# Mutating a minibinder against a Halobacterium cupin

The binder covers an acidic patch of strands and loops on a cupin domain-containing protein from Halobacterium. It is a 65-residue minibinder that meets this surface with two helices.

Target sequence: MTASETASHVVRRASDVEYETVDAADGMRKGVLLDDSDGAPNFAMRRFVLESGASVPEHTNEVEHEQYVLAGEYTVGIEGETYEVSAGDSLLVPAGAVHWYENDGDEEGAFICVVPNGDDSIELVE

Starting binder: NAAEYFARYALYQQSSTLRYRERQAIRRELRRVPKGSGEARELRRILKIRIAEARQAAREHRANQ

Predicted starting complex, target first:
Amino acid sequence: MTASETASHVVRRASDVEYETVDAADGMRKGVLLDDSDGAPNFAMRRFVLESGASVPEHTNEVEHEQYVLAGEYTVGIEGETYEVSAGDSLLVPAGAVHWYENDGDEEGAFICVVPNGDDSIELVE
Amino acid sequence: NAAEYFARYALYQQSSTLRYRERQAIRRELRRVPKGSGEARELRRILKIRIAEARQAAREHRANQ
Repeated sequence: MTASETASHVVRRASDVEYETVDAADGMRKGVLLDDSDGAPNFAMRRFVLESGASVPEHTNEVEHEQYVLAGEYTVGIEGETYEVSAGDSLLVPAGAVHWYENDGDEEGAFICVVPNGDDSIELVE
Repeated sequence: NAAEYFARYALYQQSSTLRYRERQAIRRELRRVPKGSGEARELRRILKIRIAEARQAAREHRANQ
């Protein structure tokens, strides 16, 4: 095996993204779009799906989350405030902020979530 | 005045948190009861009511900001 290495760009097709259930949530799936394994050293980009009827318990993360809503209408709680969000909305959830999600609609919700590479652990409040 | 504003804001935040925790408790009970049961149907009905109440409270809170 040669030691030579070629820097490369990445285009990931939507059909190649693998989704996994988020165990801490009811009805949430996560697809990692791009992260450090692709050569992106600073941020991970994920797409989350909130199924109809989904809920995500109160939790915090050690890093901030920047989000862009792709689809659906659902509710986000952040530090005691409640927001109805829909496609095109942007959110900043600061590191340590208690938040939750609730999709009580009949349509799937979806959002992009960008976090710094590193600890993206969910820490449940309960 | 500022003190009254902050007190009202803190009470809303606490109420919003407690409302969500109540809905999560209903969801936990739904997972425990038989899926076709009358109890399950009643719990889903109550959950929908609580969701609607919480959305209304949030809209009223925003209107007062």

All structures and outcomes here are computed predictions, not measurements. Each mutant is made from, and compared with, the working design, meaning the best one so far. Mutations always refer to the binder.

## 1. Gln24Ile

How does Gln24Ile, in helix 1, compare with the starting binder? It probably underperforms by a wide margin. Gln24 hydrogen-bonds to the target's Ser55, which an isoleucine side chain cannot do. The mutant has no reliable placement on the target, suggesting that this polar contact matters.

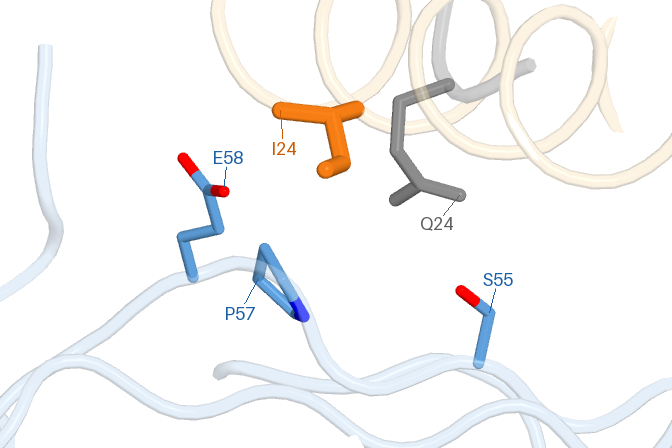
Gln24Ile near the target's Ser55, Pro57 and Glu58, with the old side chain gray, the new one orange and target residues blue. In every panel, a dashed line is a polar contact in that particular model; the description keeps to bonds found in a majority of the models.

## 2. Arg21Met

Is Arg21Met tolerated without loss of affinity? No, predicted affinity falls sharply. Arg21, in helix 1, lies against the target's Glu58 and forms a salt bridge with it. Methionine is long and flexible but uncharged, which may be why no convincing complex emerges.

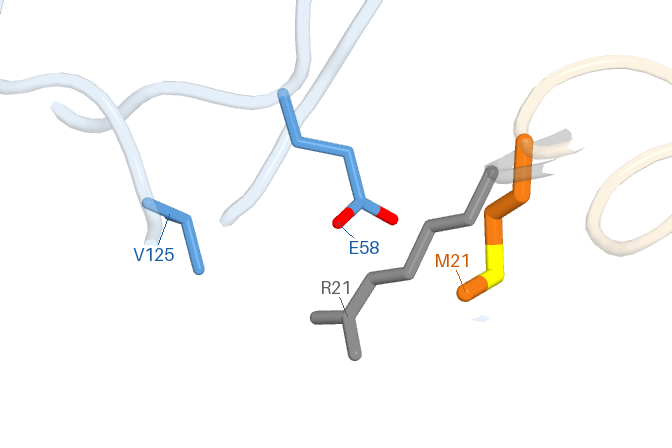
Arg21Met beside the target's Glu58 and Val125.

## 3. Tyr20Ala

Would Tyr20Ala be a step backward? Yes, modelled binding worsens. From helix 1, Tyr20 hydrogen-bonds to the target backbone at Val56 and Tyr101 while resting against Trp100 and Glu102. Alanine has neither the ring nor the hydroxyl for these roles, and the mutant's position is uncertain.

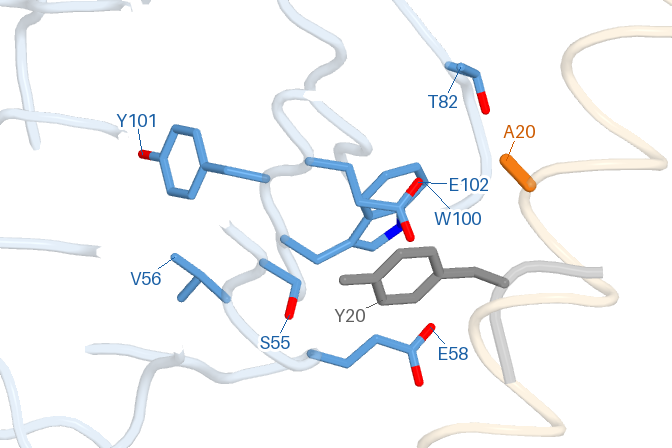
Tyr20Ala with the target's Val56, Trp100, Tyr101 and Glu102.

## 4. Arg27Gln

Does the Arg27Gln mutant gain or lose affinity? It is predicted to lose a great deal. Arg27, further along helix 1, touches the target's Ser55 and Glu102 and pairs with the latter's negative charge. Glutamine is shorter and neutral, so it cannot supply that salt bridge, and no dependable binding arrangement is found.

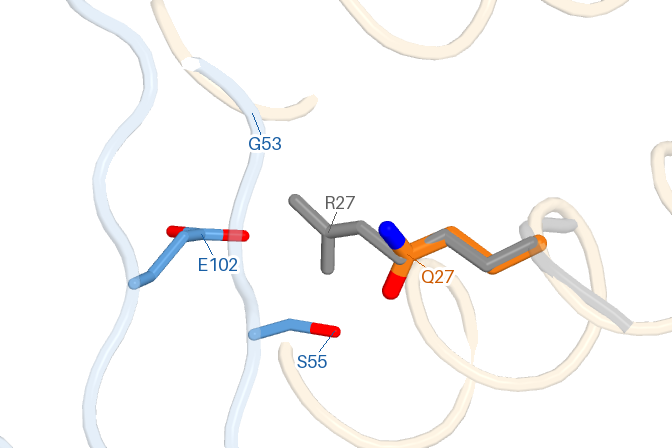
Arg27Gln, overlaid on the working design's pose, near the target's Ser55 and Glu102.

## 5. Thr17Val

How does Thr17Val measure up to the working design? It probably does far worse. Thr17, in helix 1, only grazes the target's Glu58 and Gly80, and valine merely exchanges its hydroxyl for a methyl group. Yet the mutant cannot be placed with confidence, a result these faint contacts do not explain.

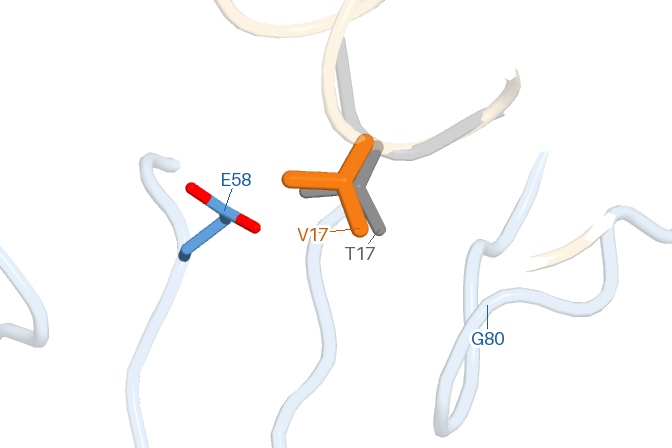
Thr17Val, overlaid on the working design's pose, near the target's Glu58 and Gly80.

## 6. Arg55Thr

Can the binder take Arg55Thr and keep its affinity? No, the computed loss is large. Arg55 reaches from helix 2 to form salt bridges with the target's Glu84 and Asp104. Threonine lacks both the length and the charge, and the mutant's docking is unresolved.

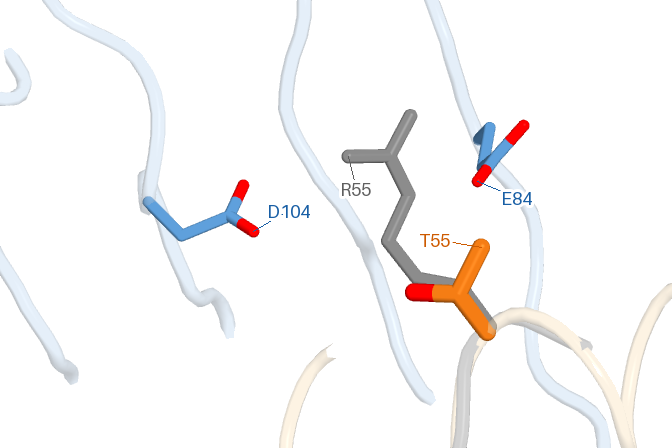
Arg55Thr, overlaid on the working design's pose, with the target's Glu84 and Asp104.

## 7. Tyr20Gln

Does Tyr20Gln set the binder back? Yes, predicted binding is much weaker. Glutamine can form hydrogen bonds, but has no aromatic ring to lay against the target's Trp100 and may not reach the backbone at Val56 and Tyr101. As with alanine, no trustworthy complex results, so the site seems to need tyrosine's shape as well as its polarity.

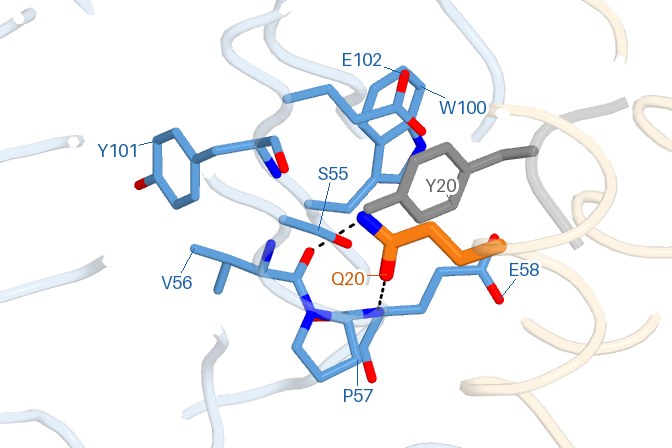
Tyr20Gln among the target's Val56, Trp100, Tyr101 and Glu102.

## 8. Arg55Met

Is affinity gained or lost with Arg55Met? Much of it is expected to be lost. Methionine has more reach than threonine, but still no charge to offer the target's Glu84 and Asp104, and its binding mode is equally unclear. The two substitutions together suggest that the positive charge is important.

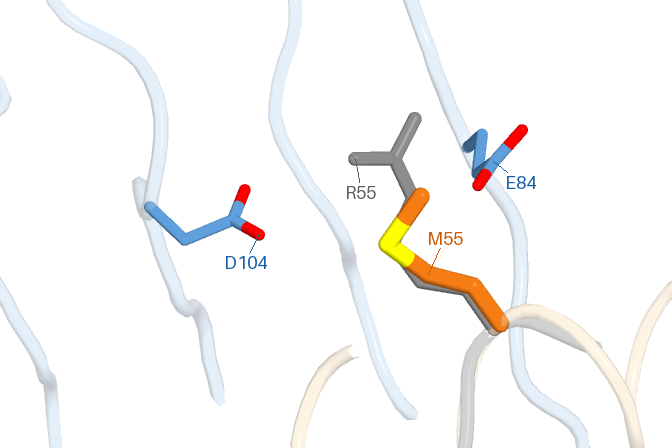
Arg55Met, overlaid on the working design's pose, with the target's Glu84 and Asp104.

## 9. Ala58Glu

How does Ala58Glu fare against the working design? It probably outperforms it by a wide margin. The binder's Ala58, in helix 2, simply touches the target's Thr82. Glutamate keeps that contact and adds a hydrogen bond to it, a plausible source of the gain.

Elsewhere, the binder's Ser16 loses its hydrogen bond to Thr82, and its Arg59 loses a salt bridge to the target's Glu84. Despite these losses, the mutant becomes the working design.

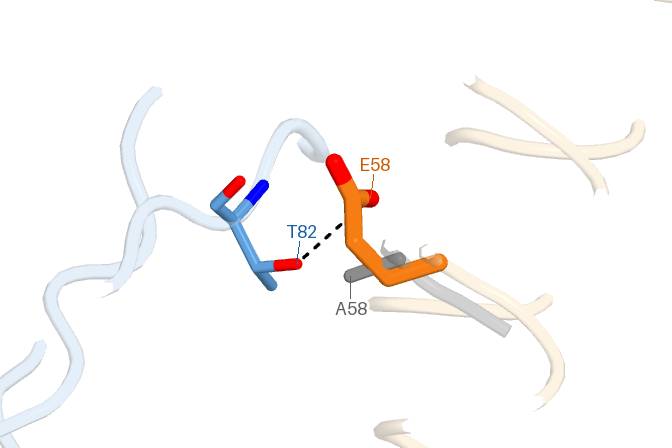
Ala58Glu next to the target's Thr82.

## 10. Gln13Ala

Is Gln13Ala tolerated with affinity intact? Yes, and predicted affinity even improves. Both residues sit in helix 1 against the target's Gly80, while the binder's Arg62 loses a hydrogen bond to the target backbone at Thr82. The contacts show no obvious gain, though compact, helix-favoring alanine may fit this loop more easily. The mutation is carried forward.

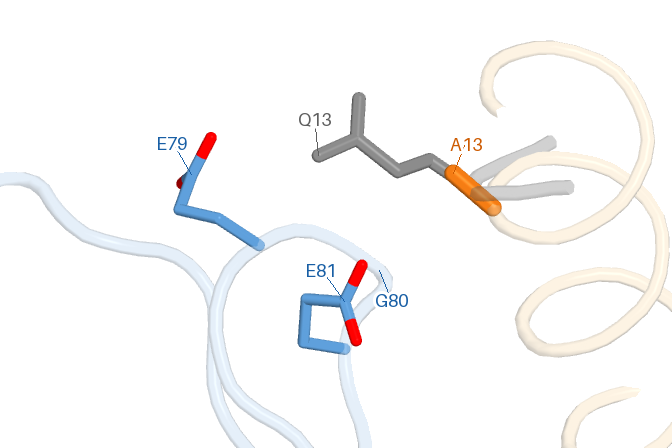
Gln13Ala beside the target's Glu79, Gly80 and Glu81.

## 11. Tyr5Arg

Would Tyr5Arg move the design backward? No, it is a predicted step forward. Neither residue, near the start of helix 1, makes a lasting contact with the target, and the binder's Tyr9 stops resting against the target's Glu81. Extra positive charge might suit an acidic partner at a distance, but the contacts do not account for the result. Arg5 joins the working design.

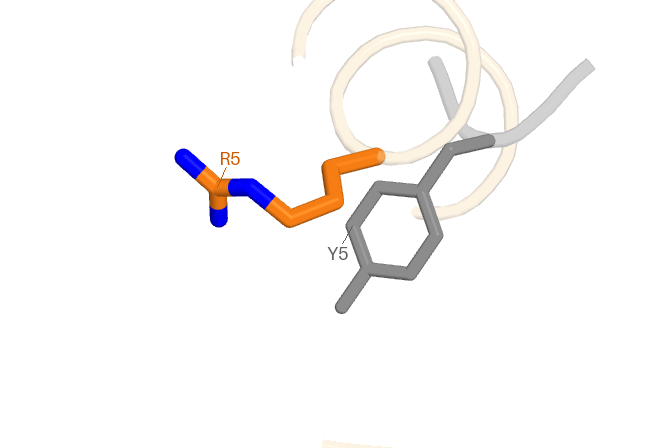
Tyr5Arg, with no target residue close enough to draw.

## 12. Glu58Lys

Does Glu58Lys raise or lower the binder's affinity? It lowers the computed affinity greatly. The binder's Glu58 lies against the target's Thr82, whereas the lysine mutant finds no well-defined position. An acidic target evidently need not favor positive charge everywhere. Lysine cannot accept hydrogen bonds as glutamate can, and it might repel the binder's nearby arginines. Glutamate stays.

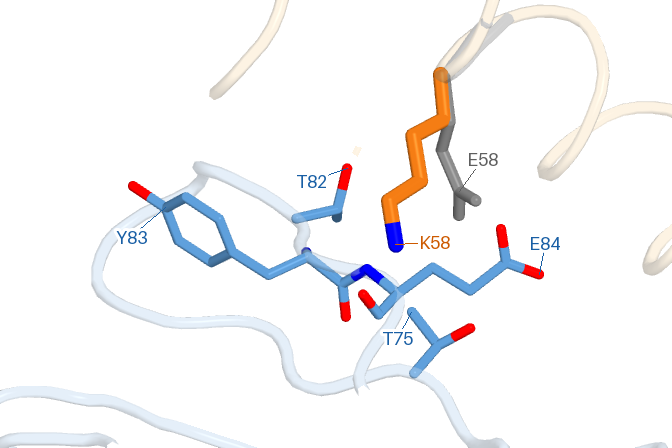
The binder's Glu58Lys, overlaid on the working design's pose, near the target's Thr75, Thr82, Tyr83 and Glu84.

## 13. Arg21Lys

How does Arg21Lys stand against the working design? It probably underperforms. Lysine preserves the salt bridge to the target's Glu58 but loses arginine's close packing against that residue. Set beside the larger drop with methionine, this suggests that charge does part of the job and arginine's broad, flat tip adds to it.

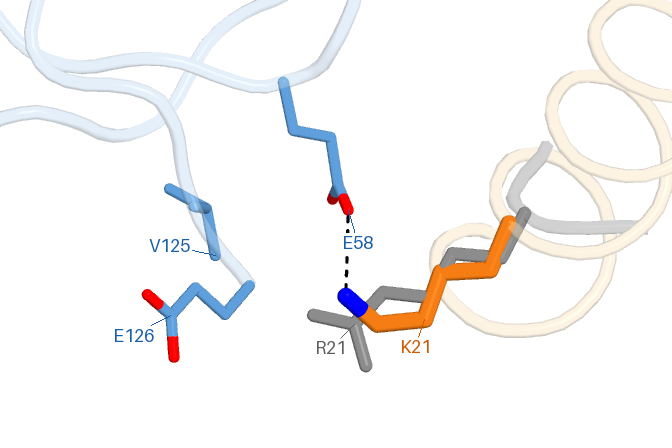
Arg21Lys near the target's Glu58, Val125 and Glu126.

## 14. Ala13Asn

Does affinity survive Ala13Asn? No, the model predicts a large loss. Asparagine still touches the target's Gly80, but other contacts shift. The binder's Tyr12 gains contact with the target's Glu81, while Arg55 gives up packing against the target's Thr75 and trades a salt bridge with Glu102 for one with Glu84.

Since alanine also beats glutamine here, a small side chain may seat the helix better than an amide does.

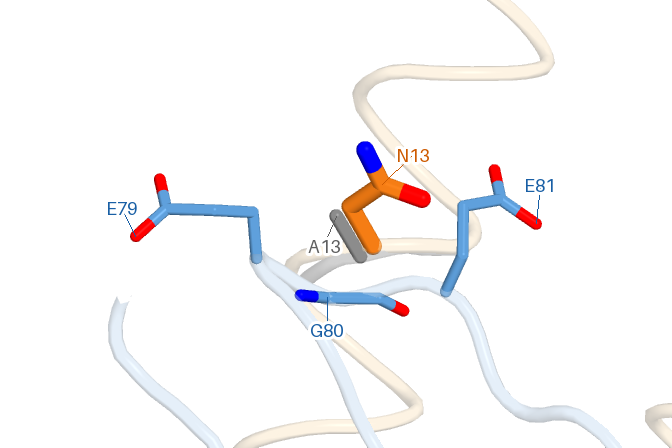
Ala13Asn beside the target's Glu79, Gly80 and Glu81.

## 15. Arg23Lys

Is Arg23Lys a step in the wrong direction? Yes, modelled binding worsens greatly. Arg23, in helix 1, lies along the target's Glu102 and forms a salt bridge with it. Lysine retains the charge, yet gives no credible complex. Arginine's longer reach or its way of gripping a carboxylate may be needed.

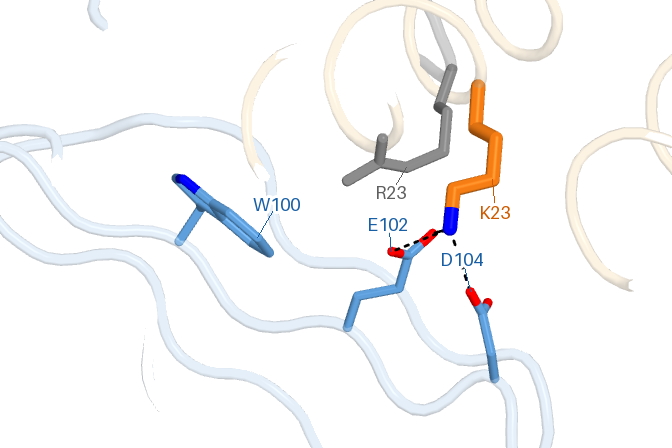
Arg23Lys with the target's Trp100, Glu102 and Asp104.

## 16. Arg55Met

Does Arg55Met gain or lose affinity in the current working design? It is predicted to lose heavily, as it did in the starting binder. Arg55 now touches and hydrogen-bonds to the target's Thr75, and forms salt bridges with Glu102 and Asp104. Methionine cannot replace these polar interactions, which likely explains why its placement is again unreliable.

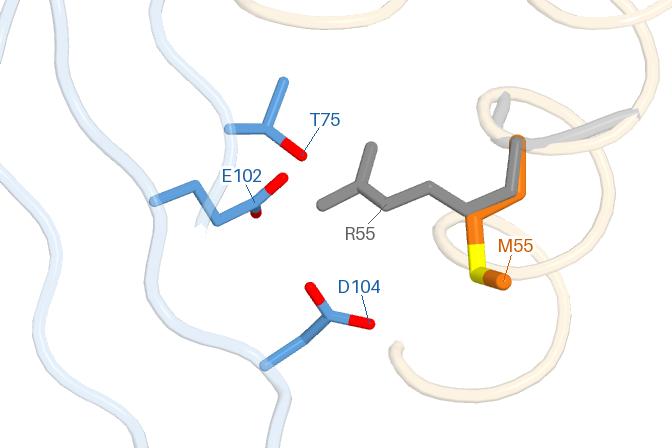
Arg55Met, overlaid on the working design's pose, with the target's Thr75, Glu102 and Asp104.

## 17. Ala10Met

How does Ala10Met compare with the working design? It probably outperforms it. Neither residue at this helix 1 position holds a persistent contact with the target. However, neighboring Tyr9 gains a hydrogen bond to the target backbone at Glu79 and settles against Glu81 again, so the benefit may be indirect. The mutation is kept.

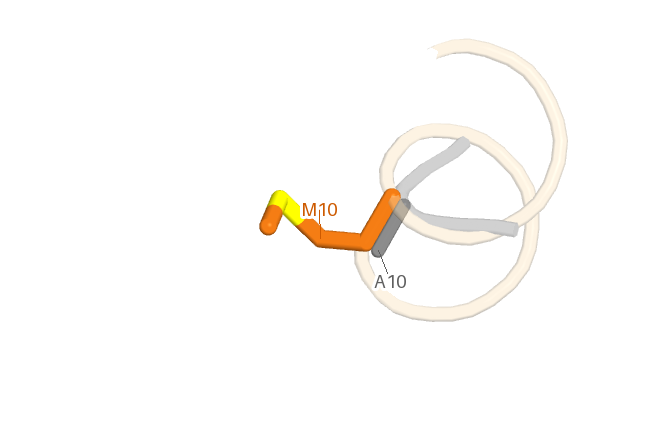
Ala10Met, with no target residue near enough to draw.

## The resulting design

The best design overall carries Tyr5Arg/Ala10Met/Gln13Ala/Ala58Glu. It is predicted to bind far better than the starting binder, and its interface is modelled with confidence.

Final binder: NAAERFARYMLYAQSSTLRYRERQAIRRELRRVPKGSGEARELRRILKIRIAEARQAEREHRANQ

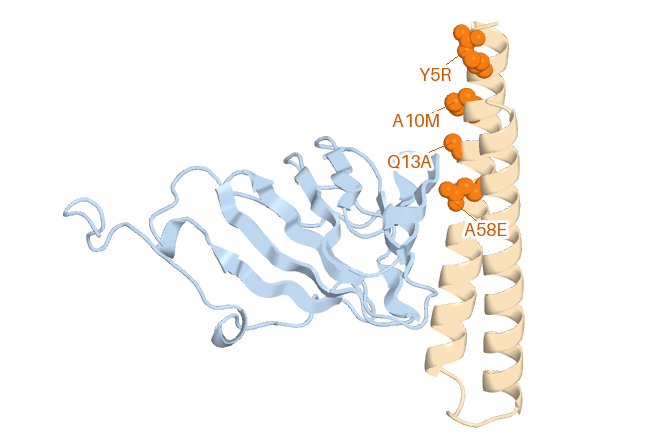
The whole final complex, with the target pale blue, the binder pale orange and side chains that differ from the start as orange spheres.

## What this target wants

The predictions favor arginines facing the target's acidic side chains: binder Arg21 against Glu58, Arg23 and Arg27 against Glu102, and Arg55 among Glu84, Glu102 and Asp104. Neutral replacements fare badly wherever they are tried, and even lysine falls short at positions 21 and 23.

They also favor the binder's Tyr20, with its ring against the target's Trp100 and its hydrogen bonds to the backbone, and the polar Gln24 opposite the target's Ser55. Binder position 13 does best with a small alanine against the target's Gly80. Binder position 58 prefers glutamate, which in the final model touches the target's Thr82 and hydrogen-bonds to the Tyr83 backbone, despite the like charge of Glu84 nearby. Arg5 and Met10 help in the predictions without steady target contacts of their own.

On the binder, the predictions argue against replacing the arginines at 21, 23, 27 and 55, shrinking Tyr20, or putting an amide at 13, isoleucine at 24 or lysine at 58. They also disfavor valine in place of Thr17, for reasons the contacts leave open.